The target is a bacterial rhodanese domain-containing protein, possibly a single domain of it.

Target sequence: MEPTIICDELFMRLGDEDVLVLDCRDAMDWERFEIHIPGALRMTASEIARDLGMLPDDELIVLCGTTQDCADIRRICRVLRLRGRNAVCLAGGLHAWVTGGYPTERHARAPSHAHR

Starting nanobody, numbered sequentially along the chain: EVQLVESGGGLVQPGGSLRLSCAASGFLFFRSAMSWVRQAPGKGLEWIGRIDQDGTTDYNPSLKSLVTISRDNSKNTLYLQMNSLRAEDTATYYCARNKAGRRRGYYGPEDLAYWGQGTTVTVSS

In silico complex, binder last:
Amino acid sequence: MEPTIICDELFMRLGDEDVLVLDCRDAMDWERFEIHIPGALRMTASEIARDLGMLPDDELIVLCGTTQDCADIRRICRVLRLRGRNAVCLAGGLHAWVTGGYPTERHARAPSHAHR
Amino acid sequence: EVQLVESGGGLVQPGGSLRLSCAASGFLFFRSAMSWVRQAPGKGLEWIGRIDQDGTTDYNPSLKSLVTISRDNSKNTLYLQMNSLRAEDTATYYCARNKAGRRRGYYGPEDLAYWGQGTTVTVSS
């Protein structure tokens, strides 16, 4: 089984220079639910697989899916660990984070002046 | 593969100015703190300064008036501007990625990763 981090532990580590949160939700879930964990970098599972060498080897990498049960998240965590990254999955994913009342950020918005 | 490639070195007269560049690839430059370090012939490493991902700088106090570090994340490039150069500024200049952590101020070699090959600056009349 892939290692996990619980929301409380991630919350205590938010903003640390040695923690990288990757939001790995598929495009539908990302677009439909327009919030994410503060500071998270958006990278789909296919982007992680393509650009894996770019990811740091001296940080904790936390993978955030919609829930923990997404097979793509477990697969990507395994791939990252086989490639020497310190990767873990967020237990319960974004669902647990939001349900637990932890802070969130909204996705960047297109400039509204083009519609006003 | 991580690469850091310094350029812009060369011969410059005393009192002159020079801008060095460090082209980065193979890592997430935009979220990395970066440093410049130099080594004069026959001397140890001397840390010049650091720039954080948000552009905040921290300089070696003895060099602070002579140097400016900047970055352009859209070009994955780190810069070192040097002014009023003197013979004692003759050195090989390196860029490096700061290891992840919360330290600021002076950094030794153990705090830096992904060293470039260096570019040589010679200040001579």
């Amino acid at each position: 089984m892939e290692p996990t981090i619980i929301c409380d532990e991630l919350f205590m580590r938010l903003g640390d220079e040695d923690v990288l949160v990757l939001d790995c939700r598929d495009a539908m879930d990302w677009e439909r639910f327009e919030i994410h964990i503060p500071g998270a970098l958006r990278m789909t599972a296919s982007e992680i697989a393509r650009d894996l060498g770019m990811l740091p080897d001296d940080e904790l990498i936390v993978l955030c899916g919609t829930t923990q049960d997404c097979a793509d998240i477990r697969r990507i965590c395994r791939v990252l660990r086989l490639r020497g990254r310190n990767a873990v999955c967020l237990a319960g994913g974004l669902h647990a984070w939001v349900t637990g009342g932890y802070p969130t950020e909204r996705h960047a918005r297109a400039p509204s002046h083009a519609h006003r | 593969e991580v690469q850091l490639v310094e350029s812009g070195g060369g011969l410059v007269q005393p009192g002159g100015s020079l801008r060095l560049s460090c082209a980065a690839s193979g890592f997430l430059f935009f979220r990395s703190a970066m440093s410049w370090v130099r080594q004069a012939p026959g001397k140890g490493l001397e840390w010049i300064g650091r720039i954080d991902q948000d552009g905040t700088t921290d300089y070696n106090p003895s060099l602070k008036s002579l140097v400016t570090i900047s970055r352009d994340n859209s070009k994955n490039t780190l810069y070192l501007q040097m002014n009023s150069l003197r013979a004692e500024d003759t050195a090989t200049y390196y860029c490096a990625r700061n290891k992840a952590g919360r330290r600021r101020g002076y950094y030794g070699p153990e705090d830096l990763a992904y060293w470039g090959q260096g570019t040589t600056v010679t200040v001579s009349s």

All structures and outcomes described here are computed predictions, unverified by measurement.

Benchmarked against the starting design, the first parent, G26H+R97N+Y114W ranks far lower for predicted binding. In the parent's CDR3, R97 forms a salt bridge with target D58 and Y114 hydrogen-bonds to target D57, while G26 in CDR1 grazes target G53 and M54. The candidate cannot be placed reliably. Losing the charge pair is a plausible cause, but no mutation is isolated.

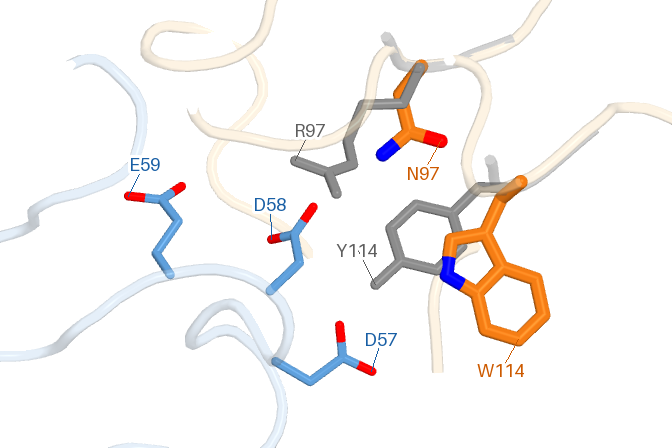
R97N+Y114W overlaid on the parent's pose near target D57, D58 and E59, with old side chains gray, new ones orange and target residues blue. Dashes in these pictures mark polar contacts in a single prediction; the text counts only contacts that most of the models share.

G101R+P109V likely makes the binder neither tighter nor looser than the parent, which is retained. In CDR3, G101 only brushes target E17, whereas R101 forms backbone hydrogen bonds with target E17 and D18. Binder position 109 has no lasting contact either way. Binder D52 comes close to target E17, and their repulsion may offset the new bonds.

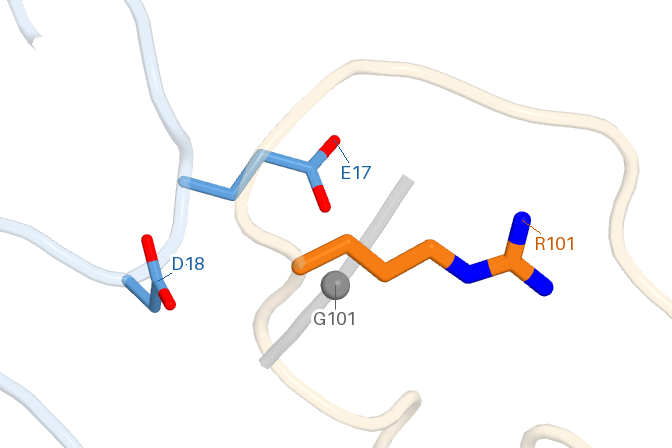
G101R beside target E17 and D18.

For R97E+R102Y, the computed verdict is strongly destabilizing for binding, and the parent stays. R97E puts an acid where the parent pairs with target D58. R102Y removes a CDR3 arginine that rests against target D16 but lies near the like-charged target R13. No dependable pose emerges, so repulsion from the charge reversal is only an inference.

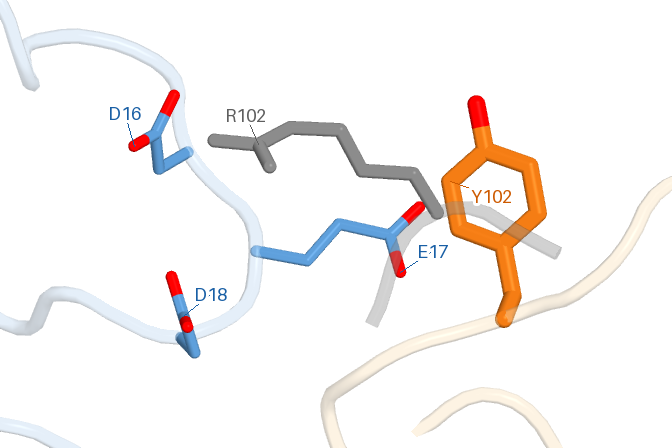
R102Y overlaid on the parent's pose near target D16, E17 and D18.

The L28R+R31W+R102N form is predicted to grip the target less tightly and is dropped. In the parent's CDR1, L28 lies against target M54, while R31 touches target L20 and pairs with target E59. The candidate's placement is uncertain, but charging a hydrophobic contact and removing two arginines near target acids could each cost binding.

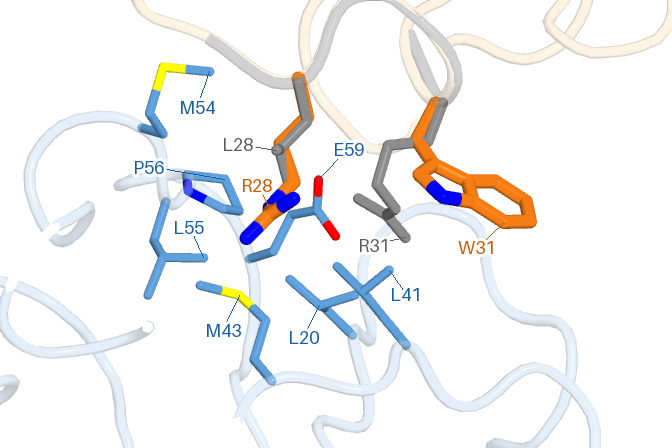
L28R+R31W overlaid on the parent's pose near target L20, M54 and E59.

Compared with the parent, G101R ranks higher for predicted binding and becomes the new parent. A glancing contact gives way to backbone-to-backbone hydrogen bonds with target E17 and D18, and binder R31 gains a hydrogen bond to the backbone of target V19. Arginine may restrain the loop more than glycine does, while suiting the acidic surroundings. The result suggests that P109V cancels this benefit in the earlier pair.

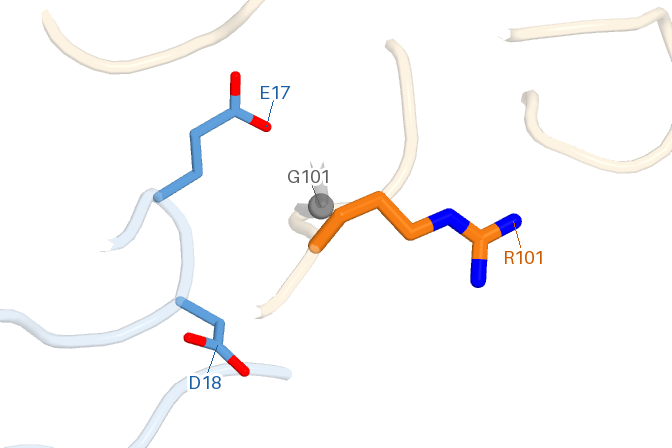
G101R beside target E17 and D18.

R101G+Y107F likely makes a looser binder, so the parent is kept. The reversion removes the residue whose backbone pairs with target E17 and D18, and Y107F deletes a CDR3 hydroxyl that hydrogen-bonds to target E17. Either loss could matter, although the model gives no trustworthy pose.

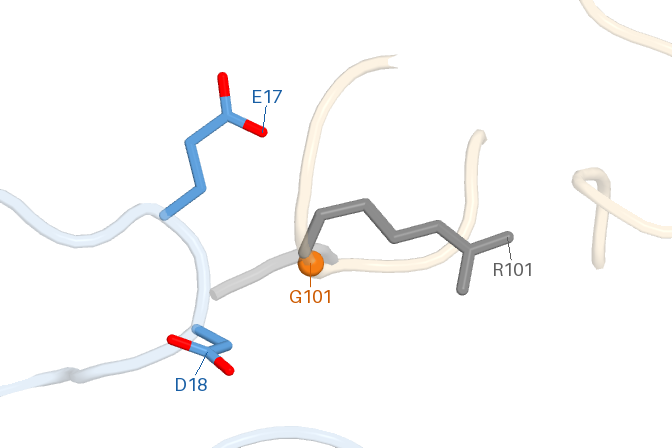
R101G beside target E17 and D18.

The modelled verdict on L28Y+R31M is strongly destabilizing for binding, and neither mutation is kept. Tyrosine enlarges the side chain facing target M54. Methionine might still touch target L20, but it cannot reproduce arginine's salt bridge to target E59 or donate a side-chain hydrogen bond to target V19. The candidate has no clear placement, and the two effects cannot be separated.

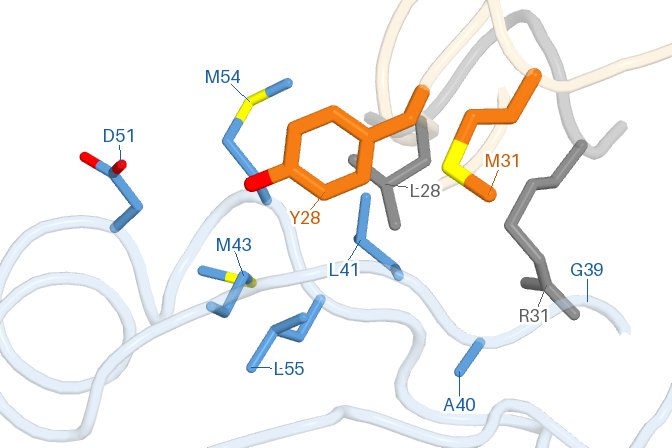
L28Y+R31M with nearby target residues, including L41, M43, M54 and L55.

The R103G form is expected to hold the target far less tightly and is discarded. R103, in the parent's CDR3, makes no persistent target contact, yet the candidate lacks a reliable pose. Contacts do not explain this. Glycine may loosen the loop, or the lost charge may weaken longer-range attraction to the acidic site.

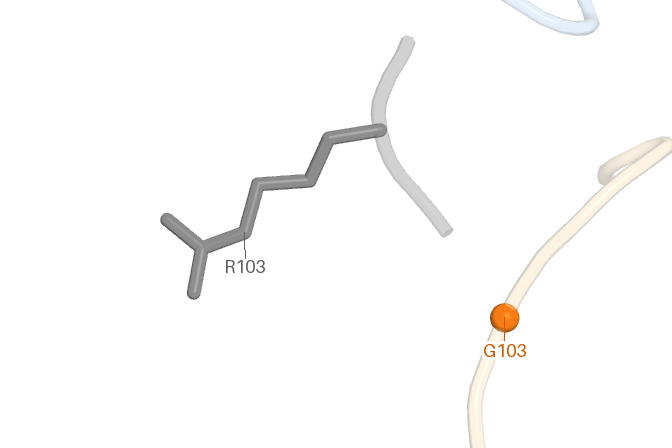
R103G overlaid on the parent's pose, with no target residue close enough to draw.

Set against the parent, T56I ranks far lower for predicted binding and is not adopted. It replaces a small polar CDR2 residue with a hydrophobic one, and the resulting complex is poorly defined. Binder T56 has no stable target contact, so the interface offers no direct explanation.

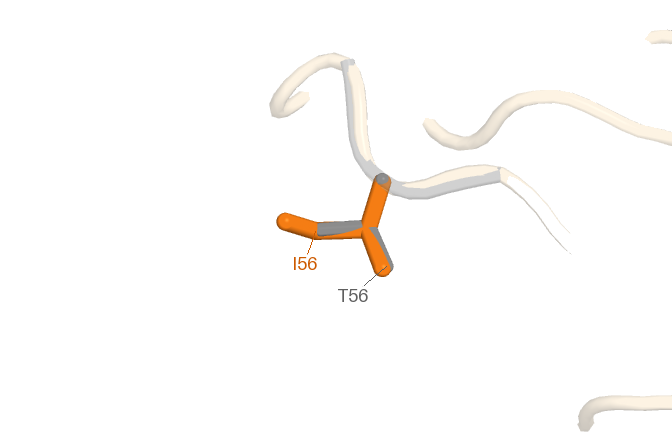
T56I overlaid on the parent's pose, with no target residue within drawing range.

R31K+R101Q+R102Y likely makes a far looser binder, leaving the parent in place. Binder R31 engages target V19, L20 and E59, binder R101 bonds to target E17 and D18, and binder R102 leans on target R13. The candidate cannot be positioned with confidence. It loses two positive charges, and lysine may not match arginine's hydrogen-bonding geometry.

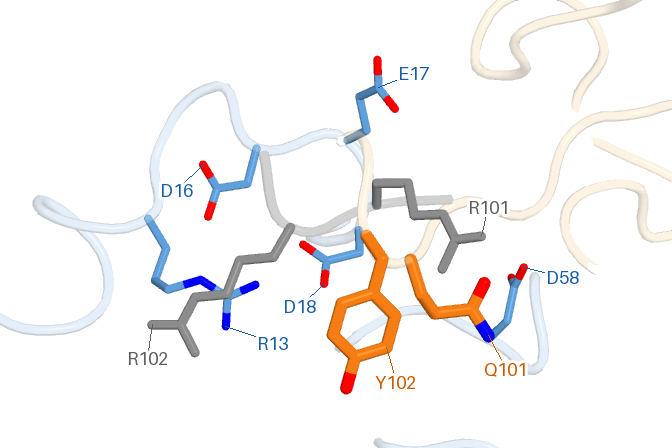
R101Q+R102Y overlaid on the parent's pose near target R13, D16, E17, D18 and D58.

R101N+R102K+R104N is computed to be destabilizing for binding and is set aside. The parent's three arginines line target R13, E17 and D18, with binder R104 resting on E17. The candidate's pose is unresolved, but trading two long cations for short neutral amides plausibly suits this acidic loop less well.

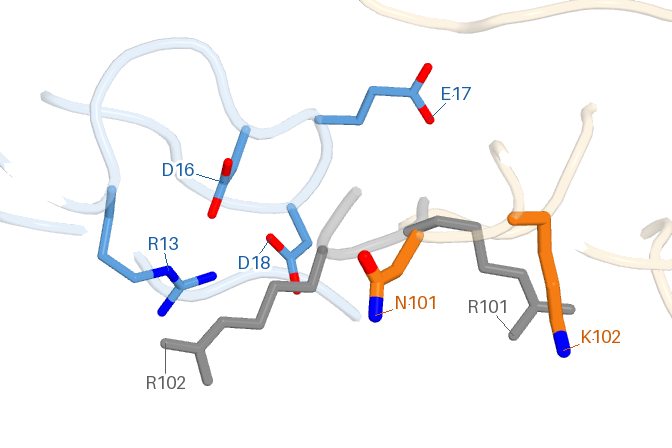
R101N+R102K overlaid on the parent's pose near target R13, D16, E17 and D18.

The L28I+R97S+R101Y form is predicted to grip far less tightly, and the parent stands. The mutations reshape the side chain on target M54, remove the charge paired with target D58 and put a ring beside target E17 and D18. No credible pose results. Each candidate so far that replaces binder R97 fares much worse, though always with other mutations present.

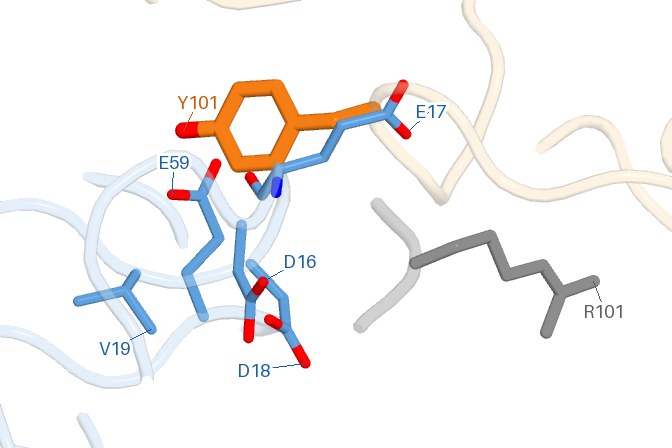
R101Y overlaid on the parent's pose near target D16, E17, D18, V19 and E59.

Benchmarked against the parent, L28F+Q53R+R104P ranks higher for predicted binding, and all three mutations carry forward. Where binder L28 reaches only target M54, F28 also meets target L41 and L55. In CDR2, Q53 skims target E17, whereas R53 lies against it and hydrogen-bonds to its backbone. Binder P104 preserves the contact with target E17 and may stiffen CDR3. Elsewhere, binder Y114 regains its bond to target D57, while binder F30 loses contact with target L41. Broader hydrophobic packing and a cation near E17 may both contribute.

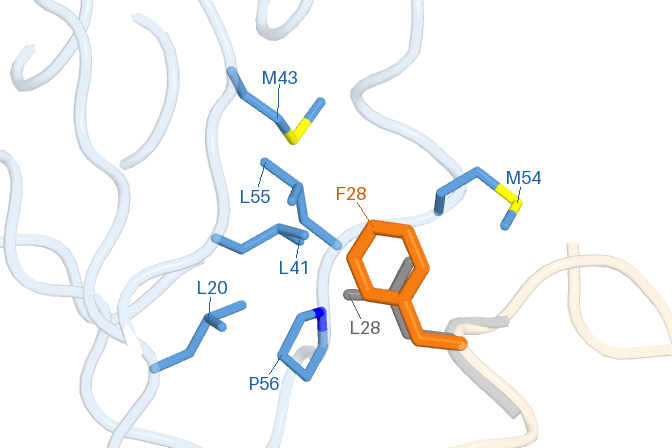
L28F among target L20, L41, M43, M54, L55 and P56.

R102H likely loosens binding relative to this new parent and is not kept. Binder R102 contacts target R13 and D16 and makes backbone hydrogen bonds with target E17 and D18. Histidine relieves the like-charge pairing, hydrogen-bonds to target R13 and D18 and rests on the latter, but gives up the D16 and E17 contacts. These appear to be worth more than the relief.

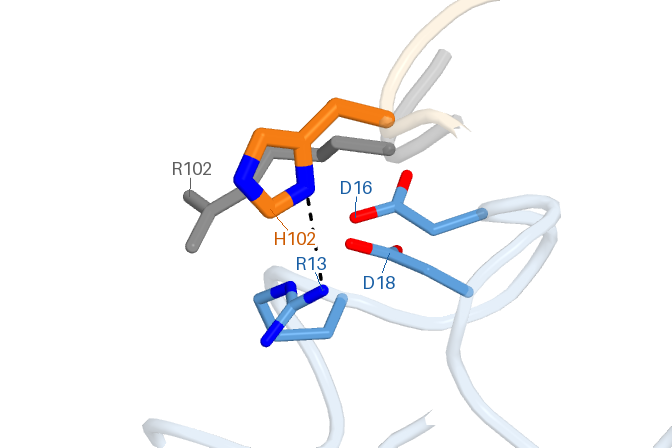
R102H beside target R13, D16 and D18.

For F28W+S32A, the predicted verdict is stabilizing for binding, and the candidate becomes the parent. Binder W28 keeps the contacts with target L41, M54 and L55 and adds target L20, M43, P56 and H115. Binder F30 returns to target L41 and binder R97 gains a salt bridge with target D57, although binder R102 loses its backbone bond to target D18. The larger indole plausibly covers the hydrophobic patch better. Binder position 32 makes no sustained contact as either residue, but an indirect contribution remains possible.

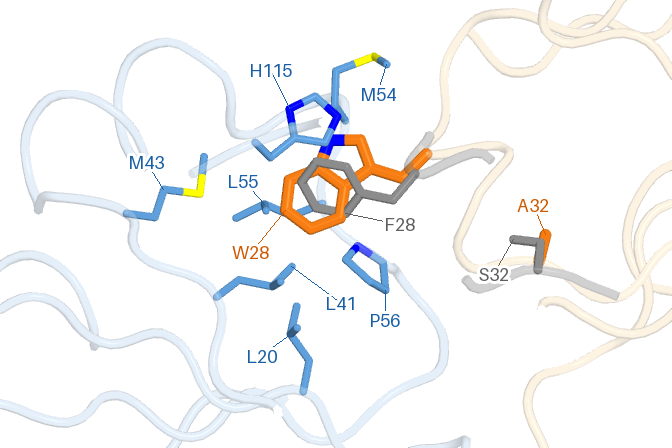
F28W+S32A with target L20, L41, M43, M54, L55, P56 and H115.

The W28L+N98D+R103G form is modelled to grip far less tightly and is rejected. Leucine shrinks the broad tryptophan contact to target M54 alone. Binder N98 grazes target D58, whereas the acidic D98 holds no regular contact, and binder position 103 has none before or after. Binder A100 loses its packing and hydrogen bond with target D58, binder R101 loses its bond to target D18, and binder D52 approaches target E17. Reduced hydrophobic coverage and a disturbed CDR3 probably combine.

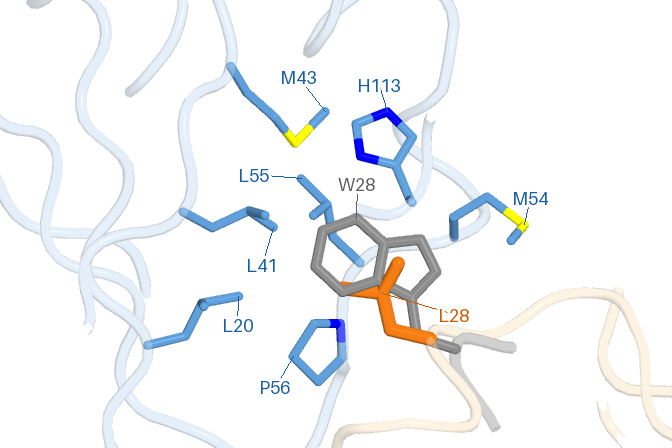
W28L with target L20, L41, M43, M54, L55, P56 and H113.

The best design overall carries L28W+S32A+Q53R+G101R+R104P. Its predicted binding is far better than that of the start, and its interface is modelled with moderate confidence.

Final sequence: EVQLVESGGGLVQPGGSLRLSCAASGFWFFRAAMSWVRQAPGKGLEWIGRIDRDGTTDYNPSLKSLVTISRDNSKNTLYLQMNSLRAEDTATYYCARNKARRRPGYYGPEDLAYWGQGTTVTVSS

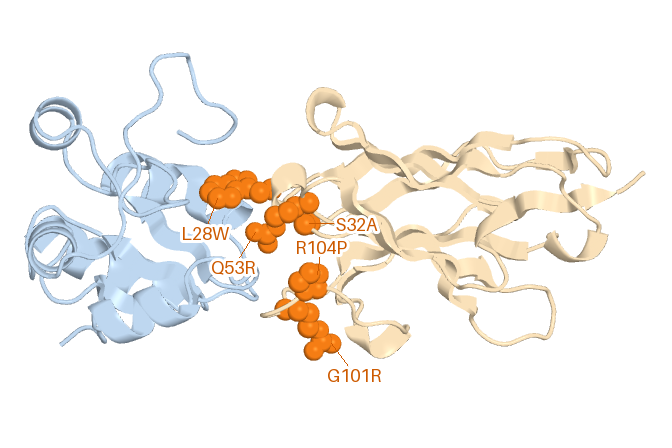
The final complex, with the target pale blue, the binder pale orange and side chains that differ from the start as orange spheres.

The predictions favor a binder that combines a hydrophobic anchor with positive charge facing the target's acidic loops. The anchor is a large aromatic at binder position 28, preferably tryptophan, on the target patch around L41, M43, M54 and L55, with binder F30 alongside. Arginines are favored at binder positions 31 and 97, opposite target D57 to E59, although the evidence comes from combined mutations. Binder A100 and Y114 add hydrogen bonds to that stretch. Along target D16 to D18, the favored arrangement is binder R53, R101 and R102, with hydrogen bonds to the target backbone, and P104 against target E17.

The predictions argue against shrinking the anchor, stripping arginines from CDR3, placing acids near the target's own, or exchanging binder R102 for histidine to escape target R13. They also favor preserving binder T56 and R103, where single mutations sharply lower predicted binding even though neither residue holds a lasting target contact.